The binder covers a surface made of helices, a short strand and the loop that follows it, with charged side chains scattered among hydrophobic ones. This surface belongs to a DUF2726 domain-containing protein from Gilliamella apicola, and the binder is an antibody Fv.

Target sequence: MTKPEQILFDRLKKAYPQENYTIGYKVALNRLVKPKHPNNKKRFELSKKIGSKSIDFVITDLSSKLLFLIELDDNSHNNQNAQKRALQKNKILENAGLKLYRFNVKSMPTVDELKVLLQNKEKSISA

Starting binder: VH: EVQLVESGGGLVQPGGSLRLSCAASGYTYGSEVANWVRQAPGKGLEWVGRILENVQVAQYSGKFKGRFTISADTSKNTAYLQMNSLRAEDTAVYYCARLDTYSSDYGLVWGQGTLVTVSS VL: DIQMTQSPSSLSASVGDRVTITCRSSQSLELYEGEYYLEWYQQKPGKAPKLLIYKASSLESGVPSRFSGSGSGTDFTLTISSLQPEDFATYYCFQNYDTPGTFGQGTKVEIK

Predicted complex (target, then binder):
């Protein structure tokens, strides 16, 4: 776990206490989504797109219900390939009905900003 | 190169409202963070708040609780500061400051500011 | 909130002098090992702030090499190795480690 990931993990623990939530780190994407297509060849091709991809943080309730996902990016460069890979991952998760929030290490979310993610709307937060 | 243009400043009476805009151009992957910073005449820089545009979550300095709202329209690369119940002490130059999270620079890019004067 | 304390509040110096401005944070600003989310800005009257230094010690593109940043943890320094007439300005440190982002109170540099 990198230092920025450790900071975000600690903030997630404060925002979503482990008495009420479970926080997964580097969860394999294939544990979260399965390809759905009647054709076996198409299912295999979709499974390859999922590949060995992982999600940085997965937040679930105590019933193991998936609440939302978080990706923490650290890209200091203009990189079209990185953007394309991120968009592909976003599309896979969107098609599976999973909510993904993406943050950058340049603008780490606060505990208060993390708390409002379950409410799925813009919020006013006092600093 | 990222360029920011603020607009919407002007003279307003106490208790009035203004909406400031910050139009941005030159972003590679879109803006993820927009900040509003103000500077009263002869005073230092004061952070007002920010919006995380990718999740549409805003946070504010407690000094402005309930009076100011930050929003963003990512399709227009524009952030907004809605100011209500304005007071004389809100007189300041308001700067938009944005972070291009895909740039090698970690600092804020600033607009030139827009003056808000709250006076009878 | 992270408080940022600058010293001095103002100073007068001659062209060619070495100028040092300090900034202290109320908590560590280290995000990556050896990287600190502390920025230095220059502001001239009637102008927007201009970034000089990011990550405590990295020089922004186009900024003269006479500017340098140093420090670690909670203690940071901006140095102007040979003051020039165009360096007459107010300087601010800024932390972008946590929200709210906070500025130091500023240091006014006057040429005398």
């Amino acid at each position: 776990m990198t230092k920025p990931e450790q900071i975000l993990f600690d903030r997630l623990k404060k925002a979503y206490p482990q008495e009420n939530y479970t926080i997964g780190y580097k969860v394999a994407l294939n544990r979260l989504v399965k390809p759905k297509h009647p054709n076996n060849k198409k299912r295999f091709e979709l499974s390859k797109k999922i590949g060995s991809k992982s999600i940085d943080f997965v937040i679930t309730d105590l019933s193991s219900k998936l609440l939302f996902l978080i990706e923490l990016d650290d890209n200091s460069h203009n990189n079209q390939n990185a953007q394309k890979r991120a968009l592909q991952k976003n599309k896979i998760l969107e098609n599976a009905g999973l909510k993904l929030y993406r943050f950058n290490v340049k603008s780490m979310p606060t505990v208060d900003e993390l708390k409002v993610l379950l409410q799925n709307k813009e919020k006013s937060i006092s600093a | 190169e990222v360029q920011l243009v603020e607009s919407g400043g002007g003279l307003v009476q106490p208790g009035g409202s203004l909406r400031l805009s910050c139009a941005a151009s030159g972003y590679t992957y879109g803006s993820e963070v927009a900040n509003w910073v103000r500077q009263a005449p002869g005073k230092g820089l004061e952070w007002v708040g920010r919006i995380l545009e990718n999740v549409q979550v805003a946070q504010y300095s407690g000094k402005f609780k309930g009076r100011f709202t930050i929003s963003a329209d990512t399709s227009k690369n524009t952030a907004y500061l809605q100011m209500n119940s304005l007071r004389a002490e809100d007189t300041a130059v308001y700067y938009c400051a944005r972070l291009d999270t895909y740039s090698s620079d970690y600092g804020l890019v600033w607009g030139q500011g827009t003056l808000v004067t709250v006076s009878s | 909130d992270i408080q940022m304390t600058q010293s001095p509040s103002s100073l007068s110096a001659s062209v060619g002098d070495r100028v040092t401005i300090t900034c202290r944070s109320s908590q560590s600003l280290e995000l990556y090992e050896g990287e600190y989310y502390l920025e230095w800005y220059q502001q001239k009257p009637g102008k927007a702030p201009k970034l000089l230094i990011y990550k405590a010690s990295s020089l922004e593109s186009g900024v003269p090499s006479r500017f340098s940043g140093s420090g670690s943890g909670t203690d940071f320094t901006l140095t102007i190795s040979s003051l020039q007439p165009e360096d007459f300005a107010t300087y601010y440190c800024f932390q972008n480690y946590d929200t709210p982002g906070t500025f130091g109170q500023g240091t006014k540099v006057e040429i005398k």

Every structure and outcome here is computed, and none is measured. Heavy and light chain residues carry the prefixes H: and L:, unprefixed residues belong to the target, and numbering runs sequentially along each chain. Each step edits the parent, the best design so far.

## Step 1: H:Y106V

Problem: What happens to predicted binding in the H:Y106V variant?

Solution: It likely goes down. In the parent, H:Tyr106 of CDR-H3 rests against Ser76 and Lys106. With valine, the model cannot place the binder reliably. A short, branched side chain probably cannot replace the broad ring, so tyrosine stays.

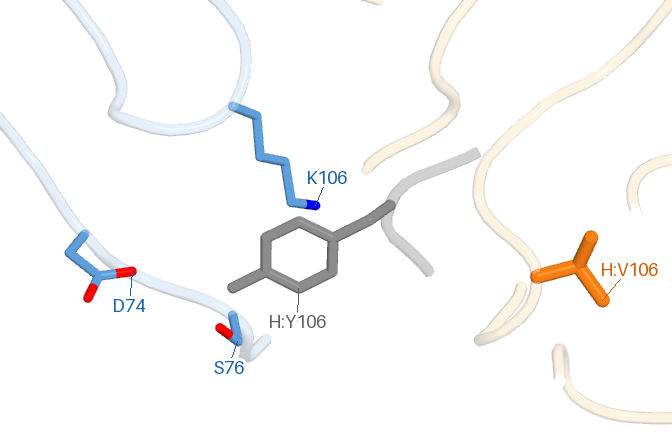
H:Y106V laid onto the parent's pose near Asp74, Ser76 and Lys106, with the old side chain gray, the new one orange and target residues blue. Each close-up shows one of several predicted models, with close polar atoms joined by dashes; the text follows the consensus of the predictions, so the two can differ.

## Step 2: H:R50Y

Problem: Is H:R50Y predicted to bind worse than the parent?

Solution: Yes, far worse. H:Arg50 in CDR-H2 forms a salt bridge with Glu113 and a hydrogen bond to the Met108 backbone. The variant has no trustworthy pose. Tyrosine lacks the positive charge and flexible reach that seem to suit this spot, and the edit is dropped.

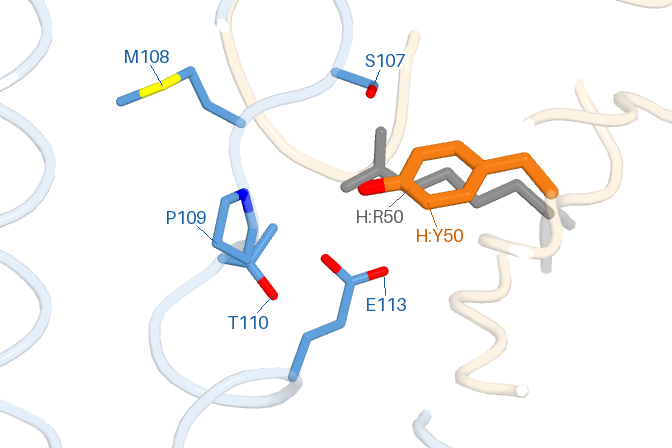
H:R50Y laid onto the parent's pose, beside Met108, Thr110 and Glu113.

## Step 3: H:L52N

Problem: Is H:L52N better, worse or the same for predicted binding?

Solution: Much worse. H:Leu52 in CDR-H2 nestles against Phe103, Pro109 and Glu113, whereas the asparagine variant leaves the docking uncertain. A polar amide is probably a poor partner for the nonpolar rings of Phe103 and Pro109. Leucine is kept.

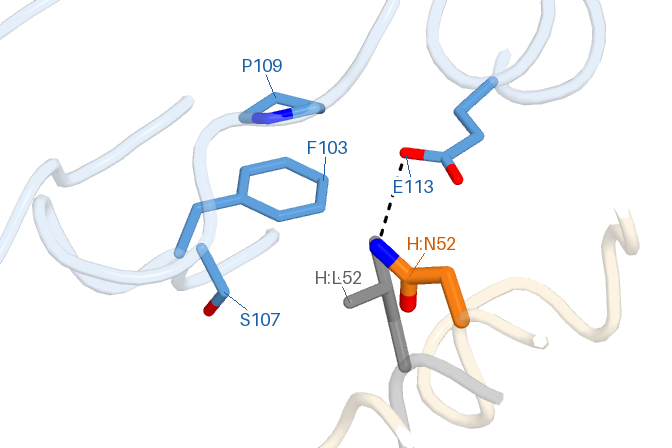
H:L52N with Phe103, Ser107, Pro109 and Glu113.

## Step 4: L:E30L

Problem: Is L:E30L a help, a hindrance or neither for modelled binding?

Solution: A help. This CDR-L1 position only grazes Lys3 and Ile7, both before and after, so the contacts do not explain the gain. Leucine may suit Ile7 and the hydrocarbon stem of Lys3 better than a carboxylate does. The variant becomes the parent.

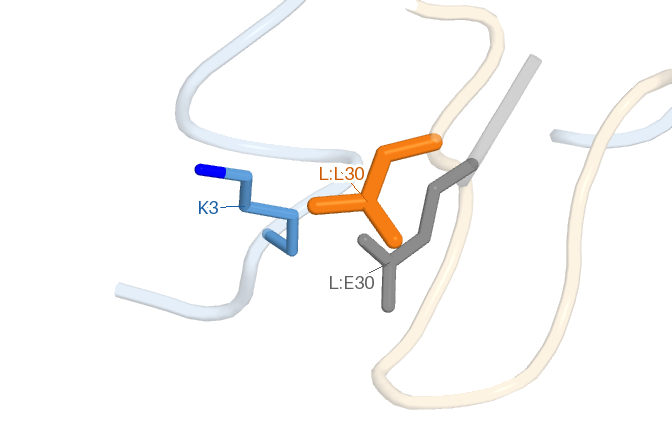
L:E30L next to Lys3.

## Step 5: L:Y37F

Problem: With L:Y37F, would the modelled complex be more or less stable?

Solution: Less stable. L:Tyr37 in CDR-L1 leans on Val105 and hydrogen bonds to its backbone, while phenylalanine makes no lasting target contact. Elsewhere, H:Leu99 gains contact with Ser107 and L:Thr99 loses contact with Thr110. The edit removes only a hydroxyl, which suggests that this group holds the ring against the target. Tyrosine stays.

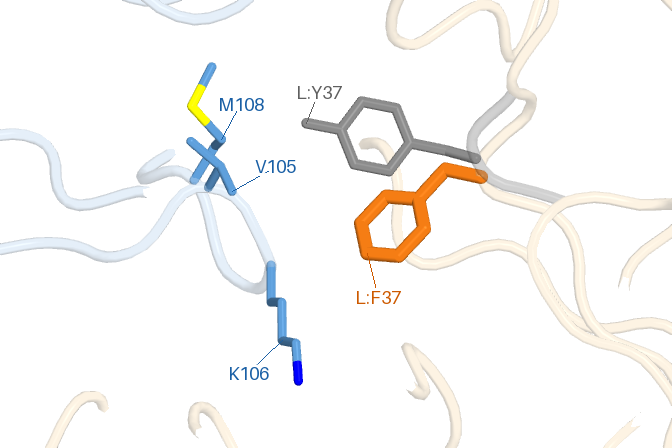
L:Y37F with Val105, Lys106 and Met108.

## Step 6: H:D100S

Problem: What does H:D100S do to predicted binding?

Solution: It likely lowers it. H:Asp100 in CDR-H3 uses its backbone to hydrogen bond with Lys106, which serine merely brushes. Serine has the same backbone atoms, so the effect is probably indirect: aspartate may shape the loop or help attract the lysine. The parent is unchanged.

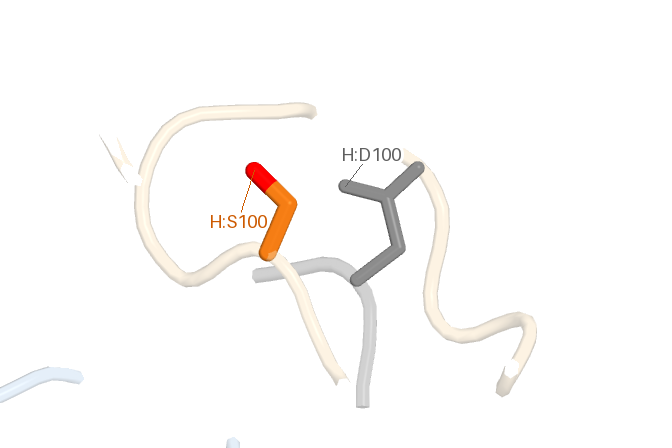
H:D100S, with no target residue close enough to be drawn.

## Step 7: H:N54Q

Problem: Is H:N54Q expected to bind worse than the parent?

Solution: Yes, by a wide margin. H:Asn54 in CDR-H2 hydrogen bonds to the backbone of Arg102, in the target's strand. With glutamine, no dependable binding arrangement emerges. The amide is the same but sits one carbon farther out, so this site appears to demand an exact reach. Asparagine remains.

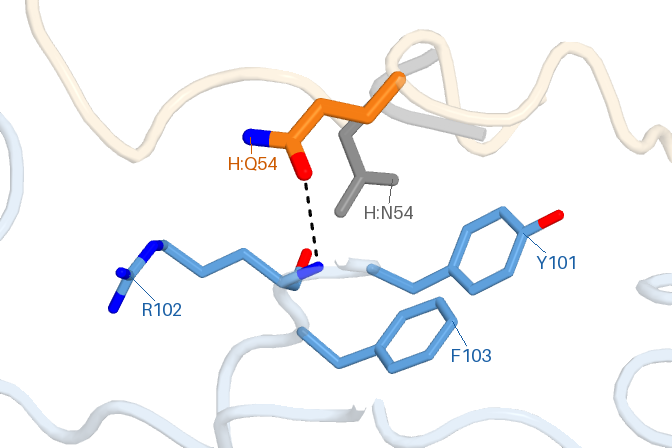
H:N54Q beside Tyr101, Arg102 and Phe103.

## Step 8: L:T99L

Problem: Does L:T99L come out better, worse or the same in predicted binding?

Solution: Far worse. L:Thr99 in CDR-L3 sits against Thr110, and the leucine variant cannot be docked with confidence. Leucine is larger and has no hydroxyl, so it may crowd a spot that suits a small polar residue. The edit is discarded.

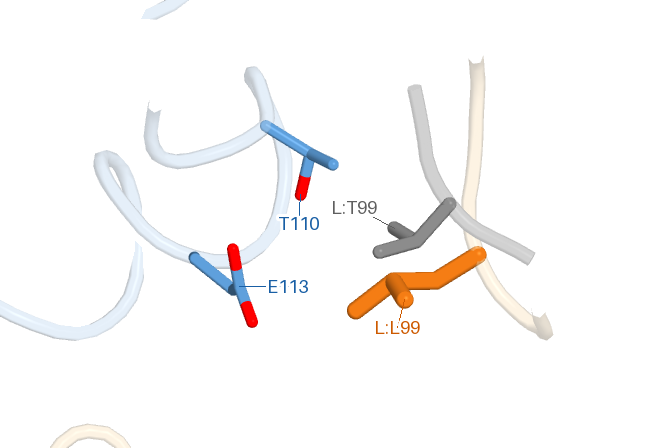
L:T99L near Thr110 and Glu113.

## Step 9: L:P100L

Problem: What is the computed verdict on L:P100L: help, hindrance or neither?

Solution: A large hindrance. L:Pro100 in CDR-L3 has no consistent target contact in this parent, yet replacing it leaves the pose in doubt. Contacts give no explanation. Proline restricts the backbone and may hold the loop in shape for its neighbors. It is retained.

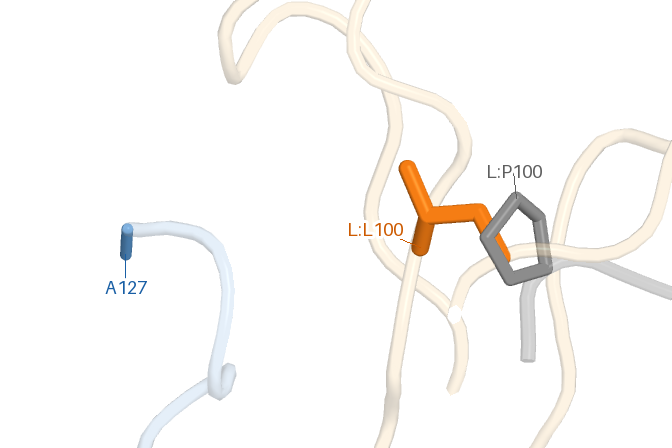
L:P100L with Ala127.

## Step 10: H:R50W

Problem: Would H:R50W make the predicted complex more or less stable?

Solution: Much less stable. Like tyrosine, tryptophan takes the place of the arginine that links Glu113 and the Met108 backbone, and again no reliable pose results. Both rings can donate a hydrogen bond, but neither can form a salt bridge, which points to charge and shape as the likely needs. Arginine stays.

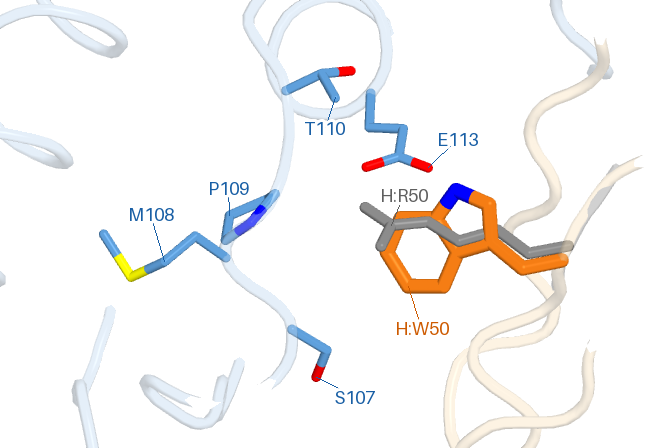
H:R50W laid onto the parent's pose, near Met108, Pro109 and Glu113.

## Step 11: H:S104D

Problem: What happens to expected binding with H:S104D?

Solution: It likely goes up. H:Ser104 in CDR-H3 skims Lys106, and the aspartate instead skims Asn75. Such faint contacts do not account for the improvement, though a negative charge near Lys106 or a change in loop shape might. This variant, which also carries L:E30L, is the new parent.

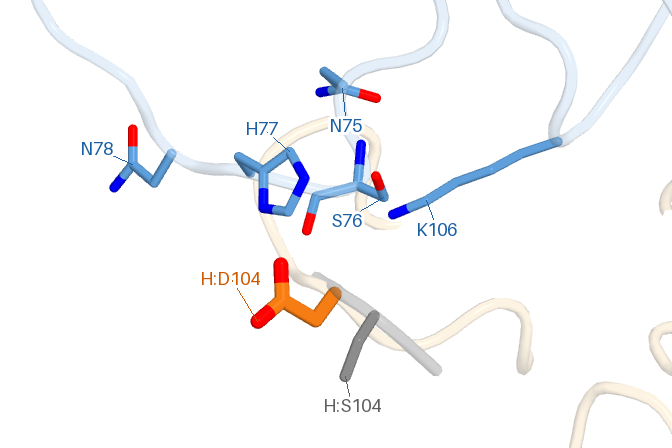
H:S104D among Asn75, Ser76, His77, Asn78 and Lys106.

## Step 12: H:Y106P

Problem: Is H:Y106P a worse binder than the parent in the model?

Solution: Yes, much worse. In this parent H:Tyr106 has only glancing contact with Lys106, and so does proline, leaving the drop unexplained by contacts. Proline removes both the aromatic ring and the backbone NH, and may distort CDR-H3. The edit is set aside.

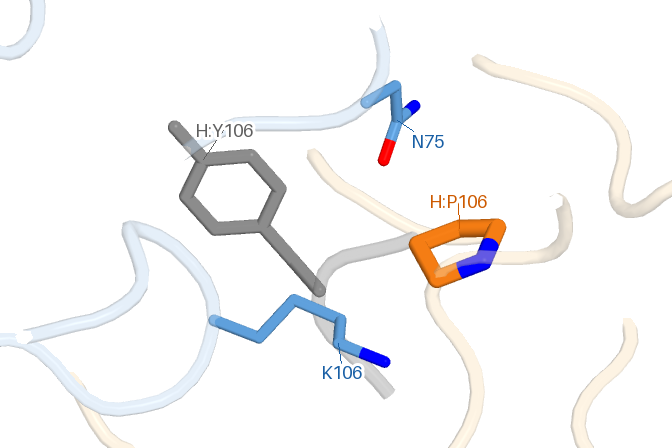
H:Y106P near Asn75 and Lys106, with the parent laid onto the variant's pose.

## Step 13: H:Y106H

Problem: Is predicted binding better, worse or the same with H:Y106H?

Solution: Worse. The tyrosine's light touch on Lys106 gives way to no persistent contact, although L:Tyr32 picks up contact with Ile7. Histidine is aromatic, but smaller and more polar. Together with valine and proline, it suggests that the full tyrosine ring matters, perhaps partly in supporting the loop. Tyrosine is kept.

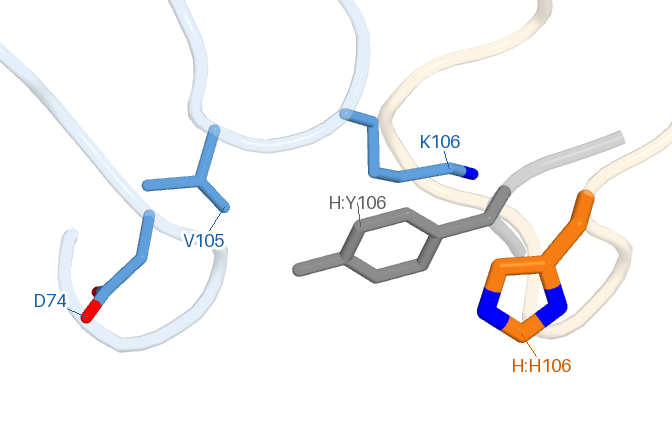
H:Y106H with Asp74, Val105 and Lys106.

## Step 14: L:Y32S

Problem: Does L:Y32S help or hinder predicted binding, or do neither?

Solution: It helps. Tyrosine and serine at this CDR-L1 position both lie against Pro4, so the ring is not needed for that contact. Elsewhere, H:Gln59 gains contact with Asp112. The smaller side chain may let the Fv settle differently on the target. The edit is carried forward.

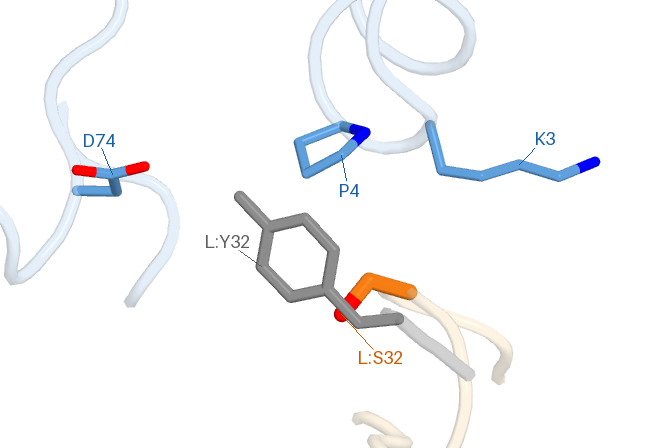
L:Y32S near Lys3, Pro4 and Asp74.

## What the target wants

The best design is H:S104D/L:E30L/L:Y32S. It is predicted to bind far better than the start, with a confidently modelled interface.

Final binder: VH: EVQLVESGGGLVQPGGSLRLSCAASGYTYGSEVANWVRQAPGKGLEWVGRILENVQVAQYSGKFKGRFTISADTSKNTAYLQMNSLRAEDTAVYYCARLDTYSDDYGLVWGQGTLVTVSS VL: DIQMTQSPSSLSASVGDRVTITCRSSQSLLLSEGEYYLEWYQQKPGKAPKLLIYKASSLESGVPSRFSGSGSGTDFTLTISSLQPEDFATYYCFQNYDTPGTFGQGTKVEIK

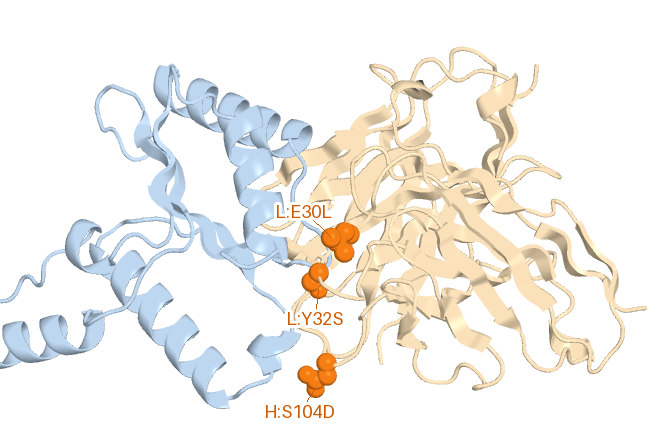
The final complex, with the target pale blue, the binder pale orange and the side chains that differ from the start as orange spheres.

The predictions favor keeping the CDR-H2 anchors: positively charged H:Arg50 for Glu113 and the Met108 backbone, nonpolar H:Leu52 against Pro109, and the short amide of H:Asn54 at the Arg102 backbone. Beside them, H:Val55 and H:Val57 cover a patch including Tyr101, Phe103, Val116 and Leu117, though neither is tested by an edit.

Along the target's loop, they favor hydroxyl-bearing side chains, with L:Tyr37 at Val105 and L:Thr99 at Thr110, each hydrogen bonded in the final model. Lys106 is a hub, met by H:Leu99, H:Asp105, H:Tyr106 and L:Asn96. Aspartate is preferred to serine at H:100 and H:104, and proline to leucine at L:100, possibly for loop shape.

The predicted gains come at the margins, including a hydrophobic L:Leu30, which ends up against Lys3, and a small L:Ser32 against Pro4. The predictions weigh against aromatic rings at H:50, a polar amide at H:52, a longer amide at H:54, extra nonpolar bulk at L:99, loss of the hydroxyl at L:37 and smaller replacements for H:Tyr106.